# Designing a minibinder against a DUF4326 domain-containing protein

A phenylalanine, set between a leucine and a histidine in one loop, is the landmark of this site on the target, a DUF4326 domain-containing protein. Neighboring loops and a helix complete the surface that faces a 94-residue minibinder.

Target sequence: MGRRVKVSGDLFHGQVPAGAVYIGRPAPSLPGSPFANPYSVKTYGLENALARYRKHLAEHPELVERAIEEIGDRDVACWCKPDARCHGDILLAAMAARR

Starting binder sequence: MSEEEKRTLKKFAGYVKMLAKKNGFSEEEAKAAVKVAIARFKALVRAGIEIASANEEALEVLNAVNPGKPVDPEMDMGEFMMNFDPDDDDVFDD

All structures and binding outcomes here are computed predictions, untested by experiment.

At the start, binder helix 1 lies against target Leu11, Phe12 and the Pro26–Pro28 loop, while helix 3 meets target Asp10 and Phe12. Helix 4 reaches across target Leu11, Arg25, Trp79 and Val41.

Each mutant is made from, and compared with, the best design so far, called the parent. Residues belong to the binder unless identified as the target's.

## Helices 1 and 4

True or false: with Y15M and M82Y, the binder no longer binds as well as the parent? True, it is predicted to bind less well. In the parent, Tyr15 touches target Leu11, and Met82 nestles among target Val41, Leu46 and Cys80. A rigid ring may fit there less easily than flexible methionine, but the mutant cannot be placed reliably, so the cause is uncertain.

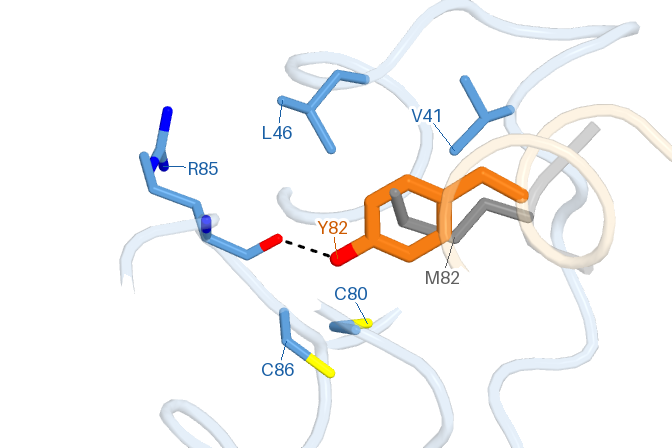
M82Y, with the old side chain gray, the new one orange, and target Val41, Leu46, Cys80, Arg85 and Cys86 blue. Dashes in these pictures mark polar contacts in a single prediction; the text counts only contacts that most of the models share.

Do F12R and G78N reduce affinity for the target? Yes, they reduce predicted affinity, and no dependable binding arrangement emerges. The parent's Phe12 rests against the target's own Phe12, while Gly78 grazes target Trp79 and Cys80. Charge in an aromatic contact, or a side chain where glycine leaves little room, could each be responsible.

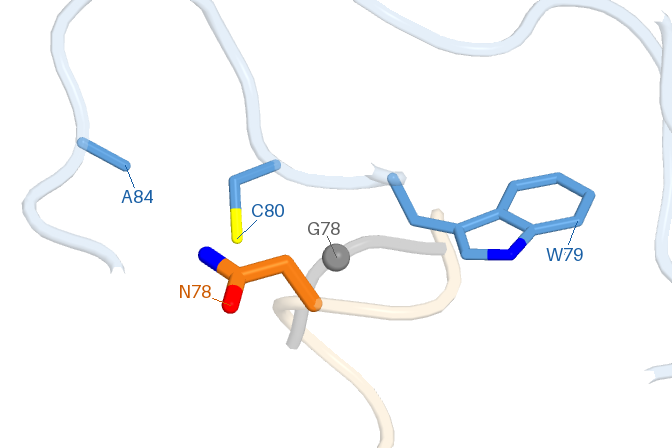
G78N, overlaid on the parent's pose, beside target Trp79, Cys80 and Ala84.

Is the mutant with K11M and V91Y likely to gain or lose affinity? Likely to gain a great deal, and it becomes the parent. Lys11 touches target Leu11 and hydrogen-bonds to the backbone of target Pro26; Met11 instead lies against target Ala27 and Pro28. Tyr91 only brushes target Lys42, where valine has no lasting contact, and the Met81 backbone gains a hydrogen bond to target Arg25. A nonpolar match at position 11 is a plausible explanation, though neither mutation is tested alone.

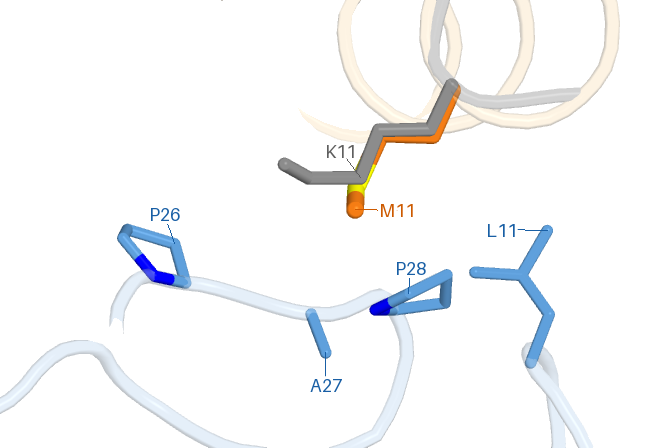
K11M beside target Leu11, Pro26, Ala27 and Pro28.

If we introduce M11V and A52T, should we expect improvement? No, expect a steep decline. Val11 keeps target Pro28 but trades target Ala27 for Leu11 and Phe12, and Asp85 loses its hydrogen bond to target Thr43. Position 52 stays marginal, suggesting that short, branched valine is a poor substitute for methionine's reach.

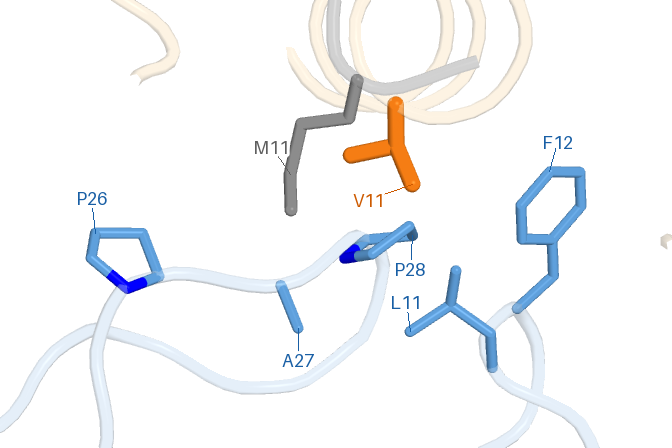
M11V among target Leu11, Phe12, Pro26, Ala27 and Pro28.

## The end of helix 4 and the start of helix 3

What happens to binding with N83D and F84D? It likely goes down. Position 83 shifts from target Val41 to Lys42. Asp84 preserves the backbone hydrogen bond to target Arg25, but Met81 loses its own. Extra negative charge beside the binder's already acidic tail may unsettle this stretch.

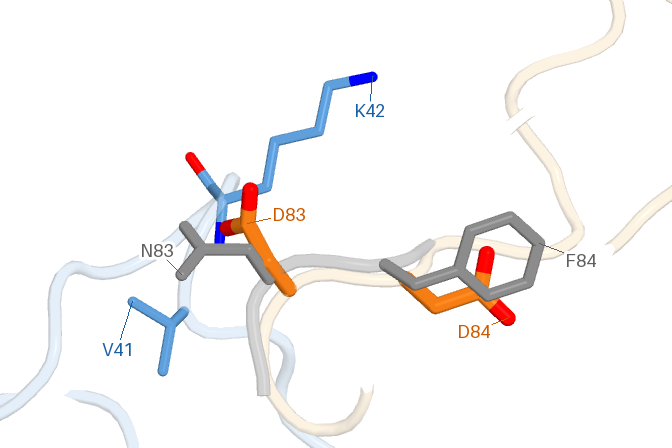
N83D and F84D near target Val41 and Lys42.

True or false: with A54L, F84Y and D85K, the binder falls short of the parent? True, modelled binding weakens. Leu54 retains alanine's contacts with target Asp10 and Phe12, and Tyr84 keeps the backbone bond to target Arg25. Lys85 still bonds to target Thr43 but also meets target Ser40 and Lys42, possibly bringing like charges too close. Tyr15 loses target Leu11, and no single mutation can be blamed.

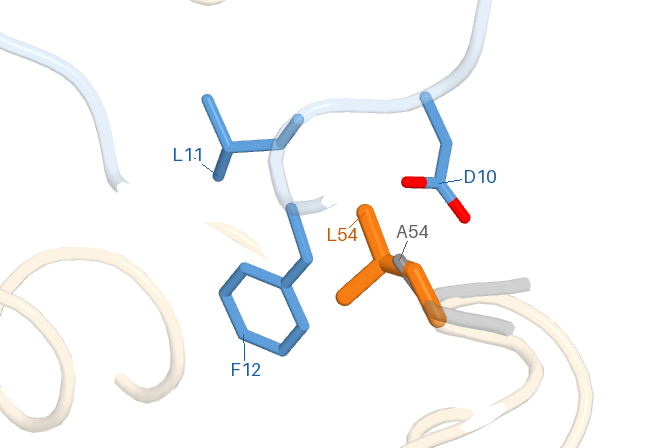
A54L beside target Asp10, Leu11 and Phe12.

Do T8D, A32R and A54L reduce affinity? No, they raise predicted affinity, and all three carry forward. This time Leu54 adds target Leu11 to alanine's contacts, plausibly filling out a hydrophobic patch. Asp8 keeps threonine's contact with target Pro28 but leaves target Phe12, and position 32 remains off the interface.

Elsewhere, Arg7 reaches target Pro26, Phe41 meets target Phe12, and the Ile51 backbone bonds to target His13, while Tyr15 and Asp85 lose their contacts. The gain belongs to the combination, since A54L also appears in the preceding mutant.

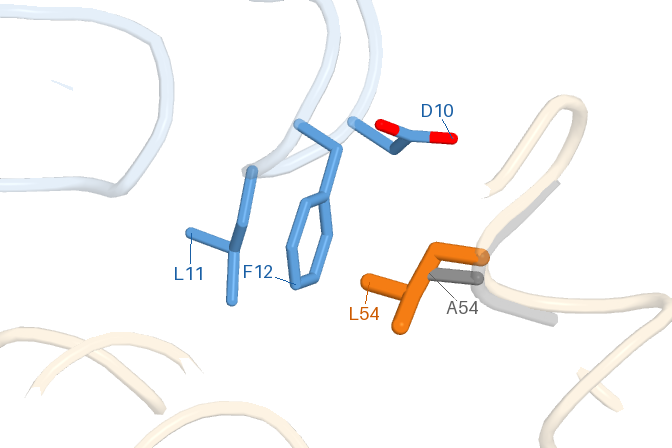
A54L with the target loop residues Asp10, Leu11 and Phe12.

## The start of helix 1 and the binder's loops

Is the mutant with R7M and I51E likely to gain or lose affinity? Likely to lose heavily. Met7 gives up arginine's contact with target Pro26. Glu51 loses both isoleucine's packing against target Phe12 and its backbone bond to target His13. A carboxylate is probably ill suited to covering that aromatic ring.

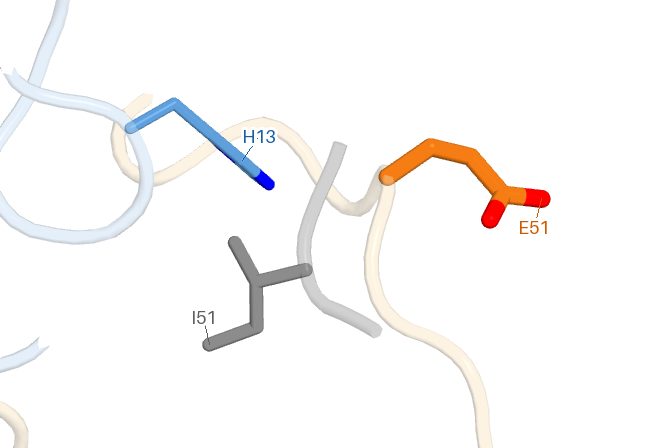
I51E near target His13, with the parent overlaid on the mutant's pose.

If we introduce R7V, D76Y and G78Y, should the binder improve? No, expect a large decline, with no trustworthy placement on the target. In the parent, Arg7 meets target Pro26, Asp76 meets target Lys81, and Gly78 hydrogen-bonds backbone to backbone with target Trp79. That close approach may need glycine, consistent with the earlier decline involving G78N.

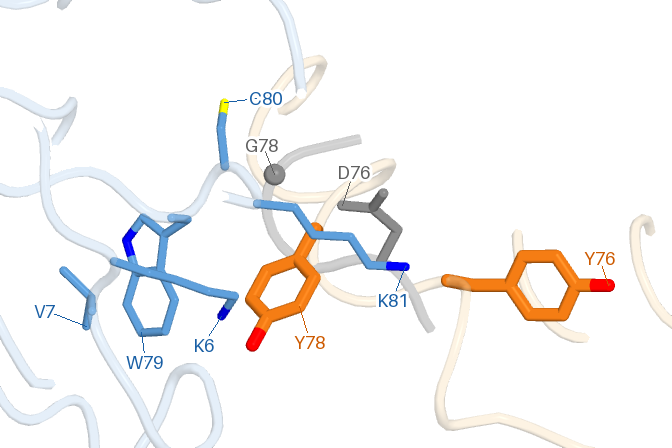
G78Y and D76Y, overlaid on the parent's pose, near target Trp79, Cys80 and Lys81.

What happens to binding with D8V and F84Y? It likely drops sharply. Position 8 still touches target Pro28 and position 84 still bonds to target Arg25, so local contacts do not explain the drop. Farther away, Asp85 regains target Thr43, but Phe41 loses target Phe12 and Met81 loses target Leu11, which may loosen the hydrophobic center.

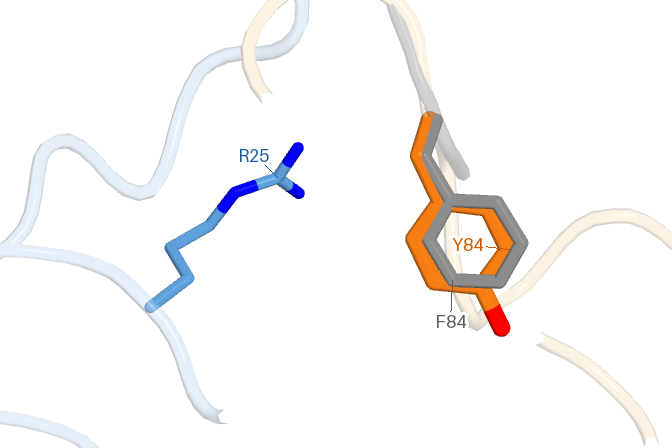
F84Y beside target Arg25.

## Across helices 2, 3 and 4

True or false: with F41W and N83T, the binder holds the target less well than the parent? True, predicted binding is weaker. Trp41 only skims target Phe12, which phenylalanine sits against, so the larger ring may fit poorly. Thr83 trades target Val41 for Lys42 and a backbone bond to target Ser40. Helix 1 gains contacts, while Met77 loses target Asp10.

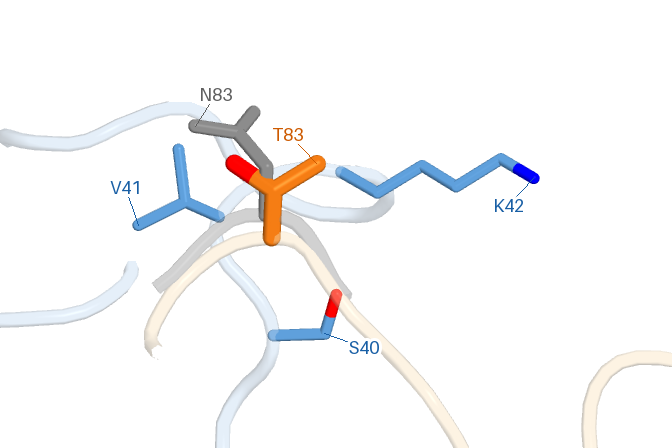
N83T beside target Ser40, Val41 and Lys42.

Do A52K and N83T reduce affinity? No, computed affinity is about the same, and the parent stays. Lys52, like alanine, hardly reaches target His13, and Thr83 again moves from target Val41 to Lys42. This tolerance points to F41W as the likelier cause of the preceding decline.

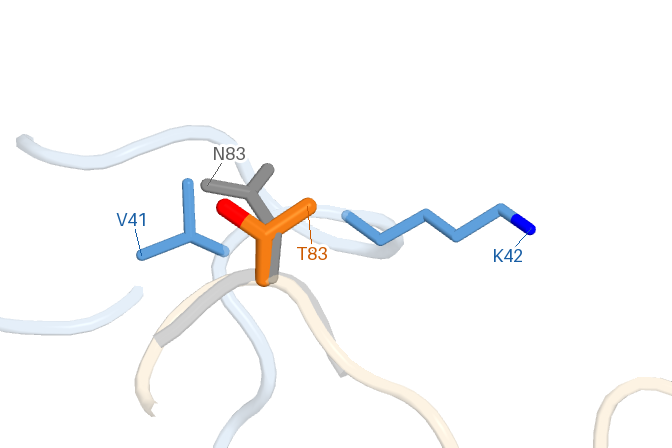
N83T near target Val41 and Lys42.

Is the mutant with L19M, A52P and M81E likely to gain or lose affinity? Likely to lose it. Position 19 remains out of steady contact and position 52 peripheral. Glu81 keeps target Arg25 and Trp79, even adding a hydrogen bond to that arginine's backbone, but loses methionine's contact with target Leu11. Arg7 also leaves target Pro26. The polar gain may not repay the lost packing, although proline could also strain its loop.

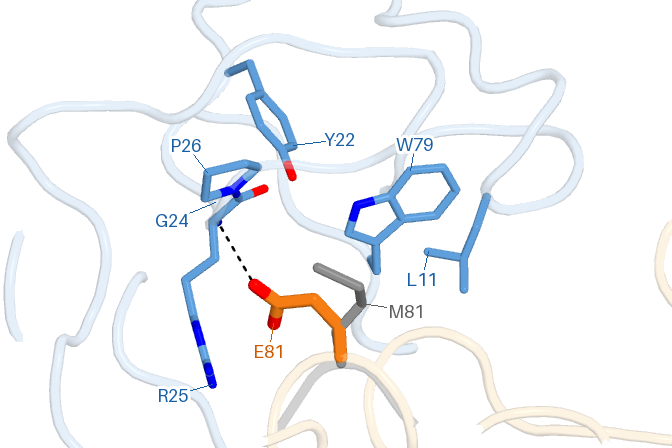
M81E among target Leu11, Tyr22, Arg25 and Trp79.

If we introduce L54I and F80Y, should we expect tighter binding? No, expect much weaker binding. Ile54 still meets target Asp10, Leu11 and Phe12, and Tyr80 still meets target Leu11, so the contacts offer no clear explanation. Branching next to the helix backbone, or a hydroxyl in nonpolar surroundings, might be costly.

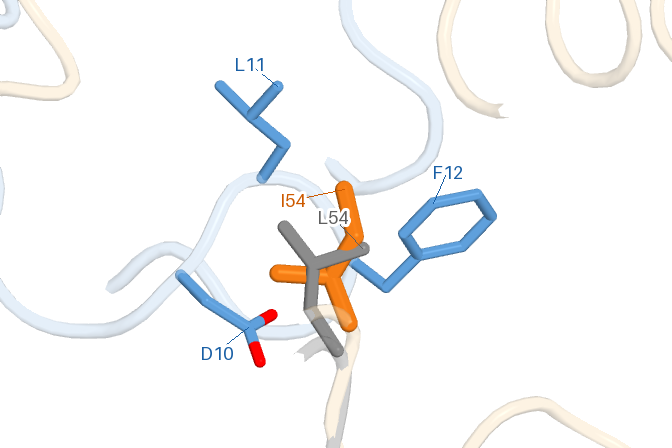
L54I beside target Asp10, Leu11 and Phe12.

## Around the target's Pro26, Phe12 and His13

What happens to binding with R7E and A52L? It likely stays put, and the parent is kept. Glu7 loses target Pro26, Leu52 stays at the fringe of target His13, and Met11 picks up target Leu11. The Arg7 contact thus seems dispensable, which shifts suspicion in the earlier Arg7 mutants toward I51E and the pair D76Y and G78Y.

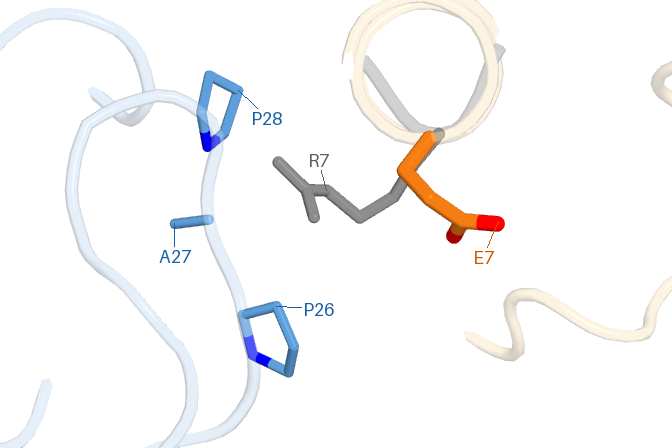
R7E near target Pro26, Ala27 and Pro28.

True or false: with F41Y and A52S, the binder no longer binds as well as the parent? False; it is predicted to bind better, and both mutations are kept. Tyr41 preserves phenylalanine's contact with target Phe12, and Ser52, like alanine, only grazes target His13. The added hydroxyls may suit partly exposed positions, but the unchanged contacts do not reveal which mutation helps.

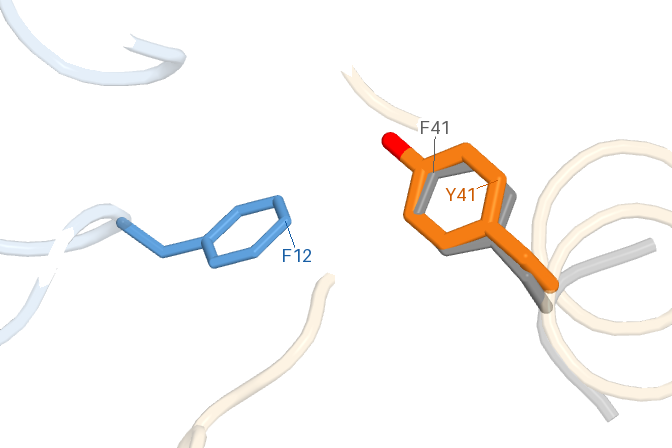
F41Y beside target Phe12.

## What this target wants from a binder

The best design carries T8D, K11M, A32R, F41Y, A52S, A54L and V91Y. Its interface is modelled with confidence, and it is predicted to bind far better than the starting design.

Final binder sequence: MSEEEKRDLKMFAGYVKMLAKKNGFSEEEAKRAVKVAIARYKALVRAGIEISSLNEEALEVLNAVNPGKPVDPEMDMGEFMMNFDPDDDDYFDD

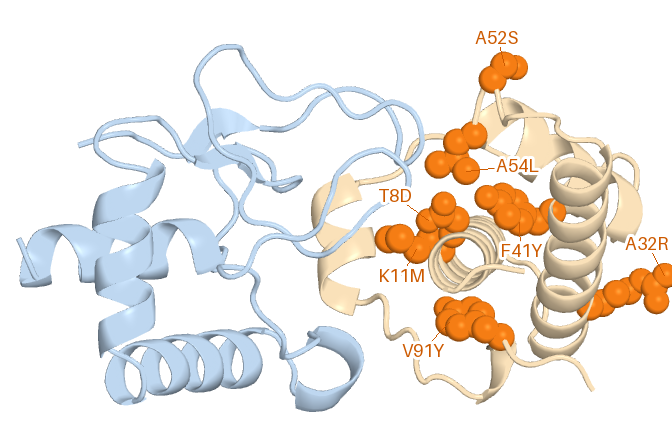
The final complex, with the target pale blue, the binder pale orange, and side chains that differ from the start as orange spheres.

The predictions favor a hydrophobic cover over target Leu11 and Phe12: aromatic rings at binder positions 12, 41 and 80, isoleucine at 51, leucine at 54, and methionines at 77 and 81 that also reach target Trp79. They favor a long nonpolar side chain at 11 against target Ala27 and Pro28, glycine at 78, and flexible methionine at 82 beside target Val41 and Leu46. Hydrogen bonds from the binder's backbone to target Asp10, His13, Arg25, Val41 and Trp79 frame this packing, and Asp88 pairs with target Lys42. Positions 7 and 52 appear more forgiving.

Because the mutations come in groups, what to avoid remains an inference. The predictions disfavor charge at 12, 51 or 81, added bulk at 78 or 82, valine at 8 or 11, tryptophan at 41, and replacement of Phe84. Even conservative swaps at 54 and 80 deserve caution, since keeping the same contacts does not guarantee the same predicted affinity.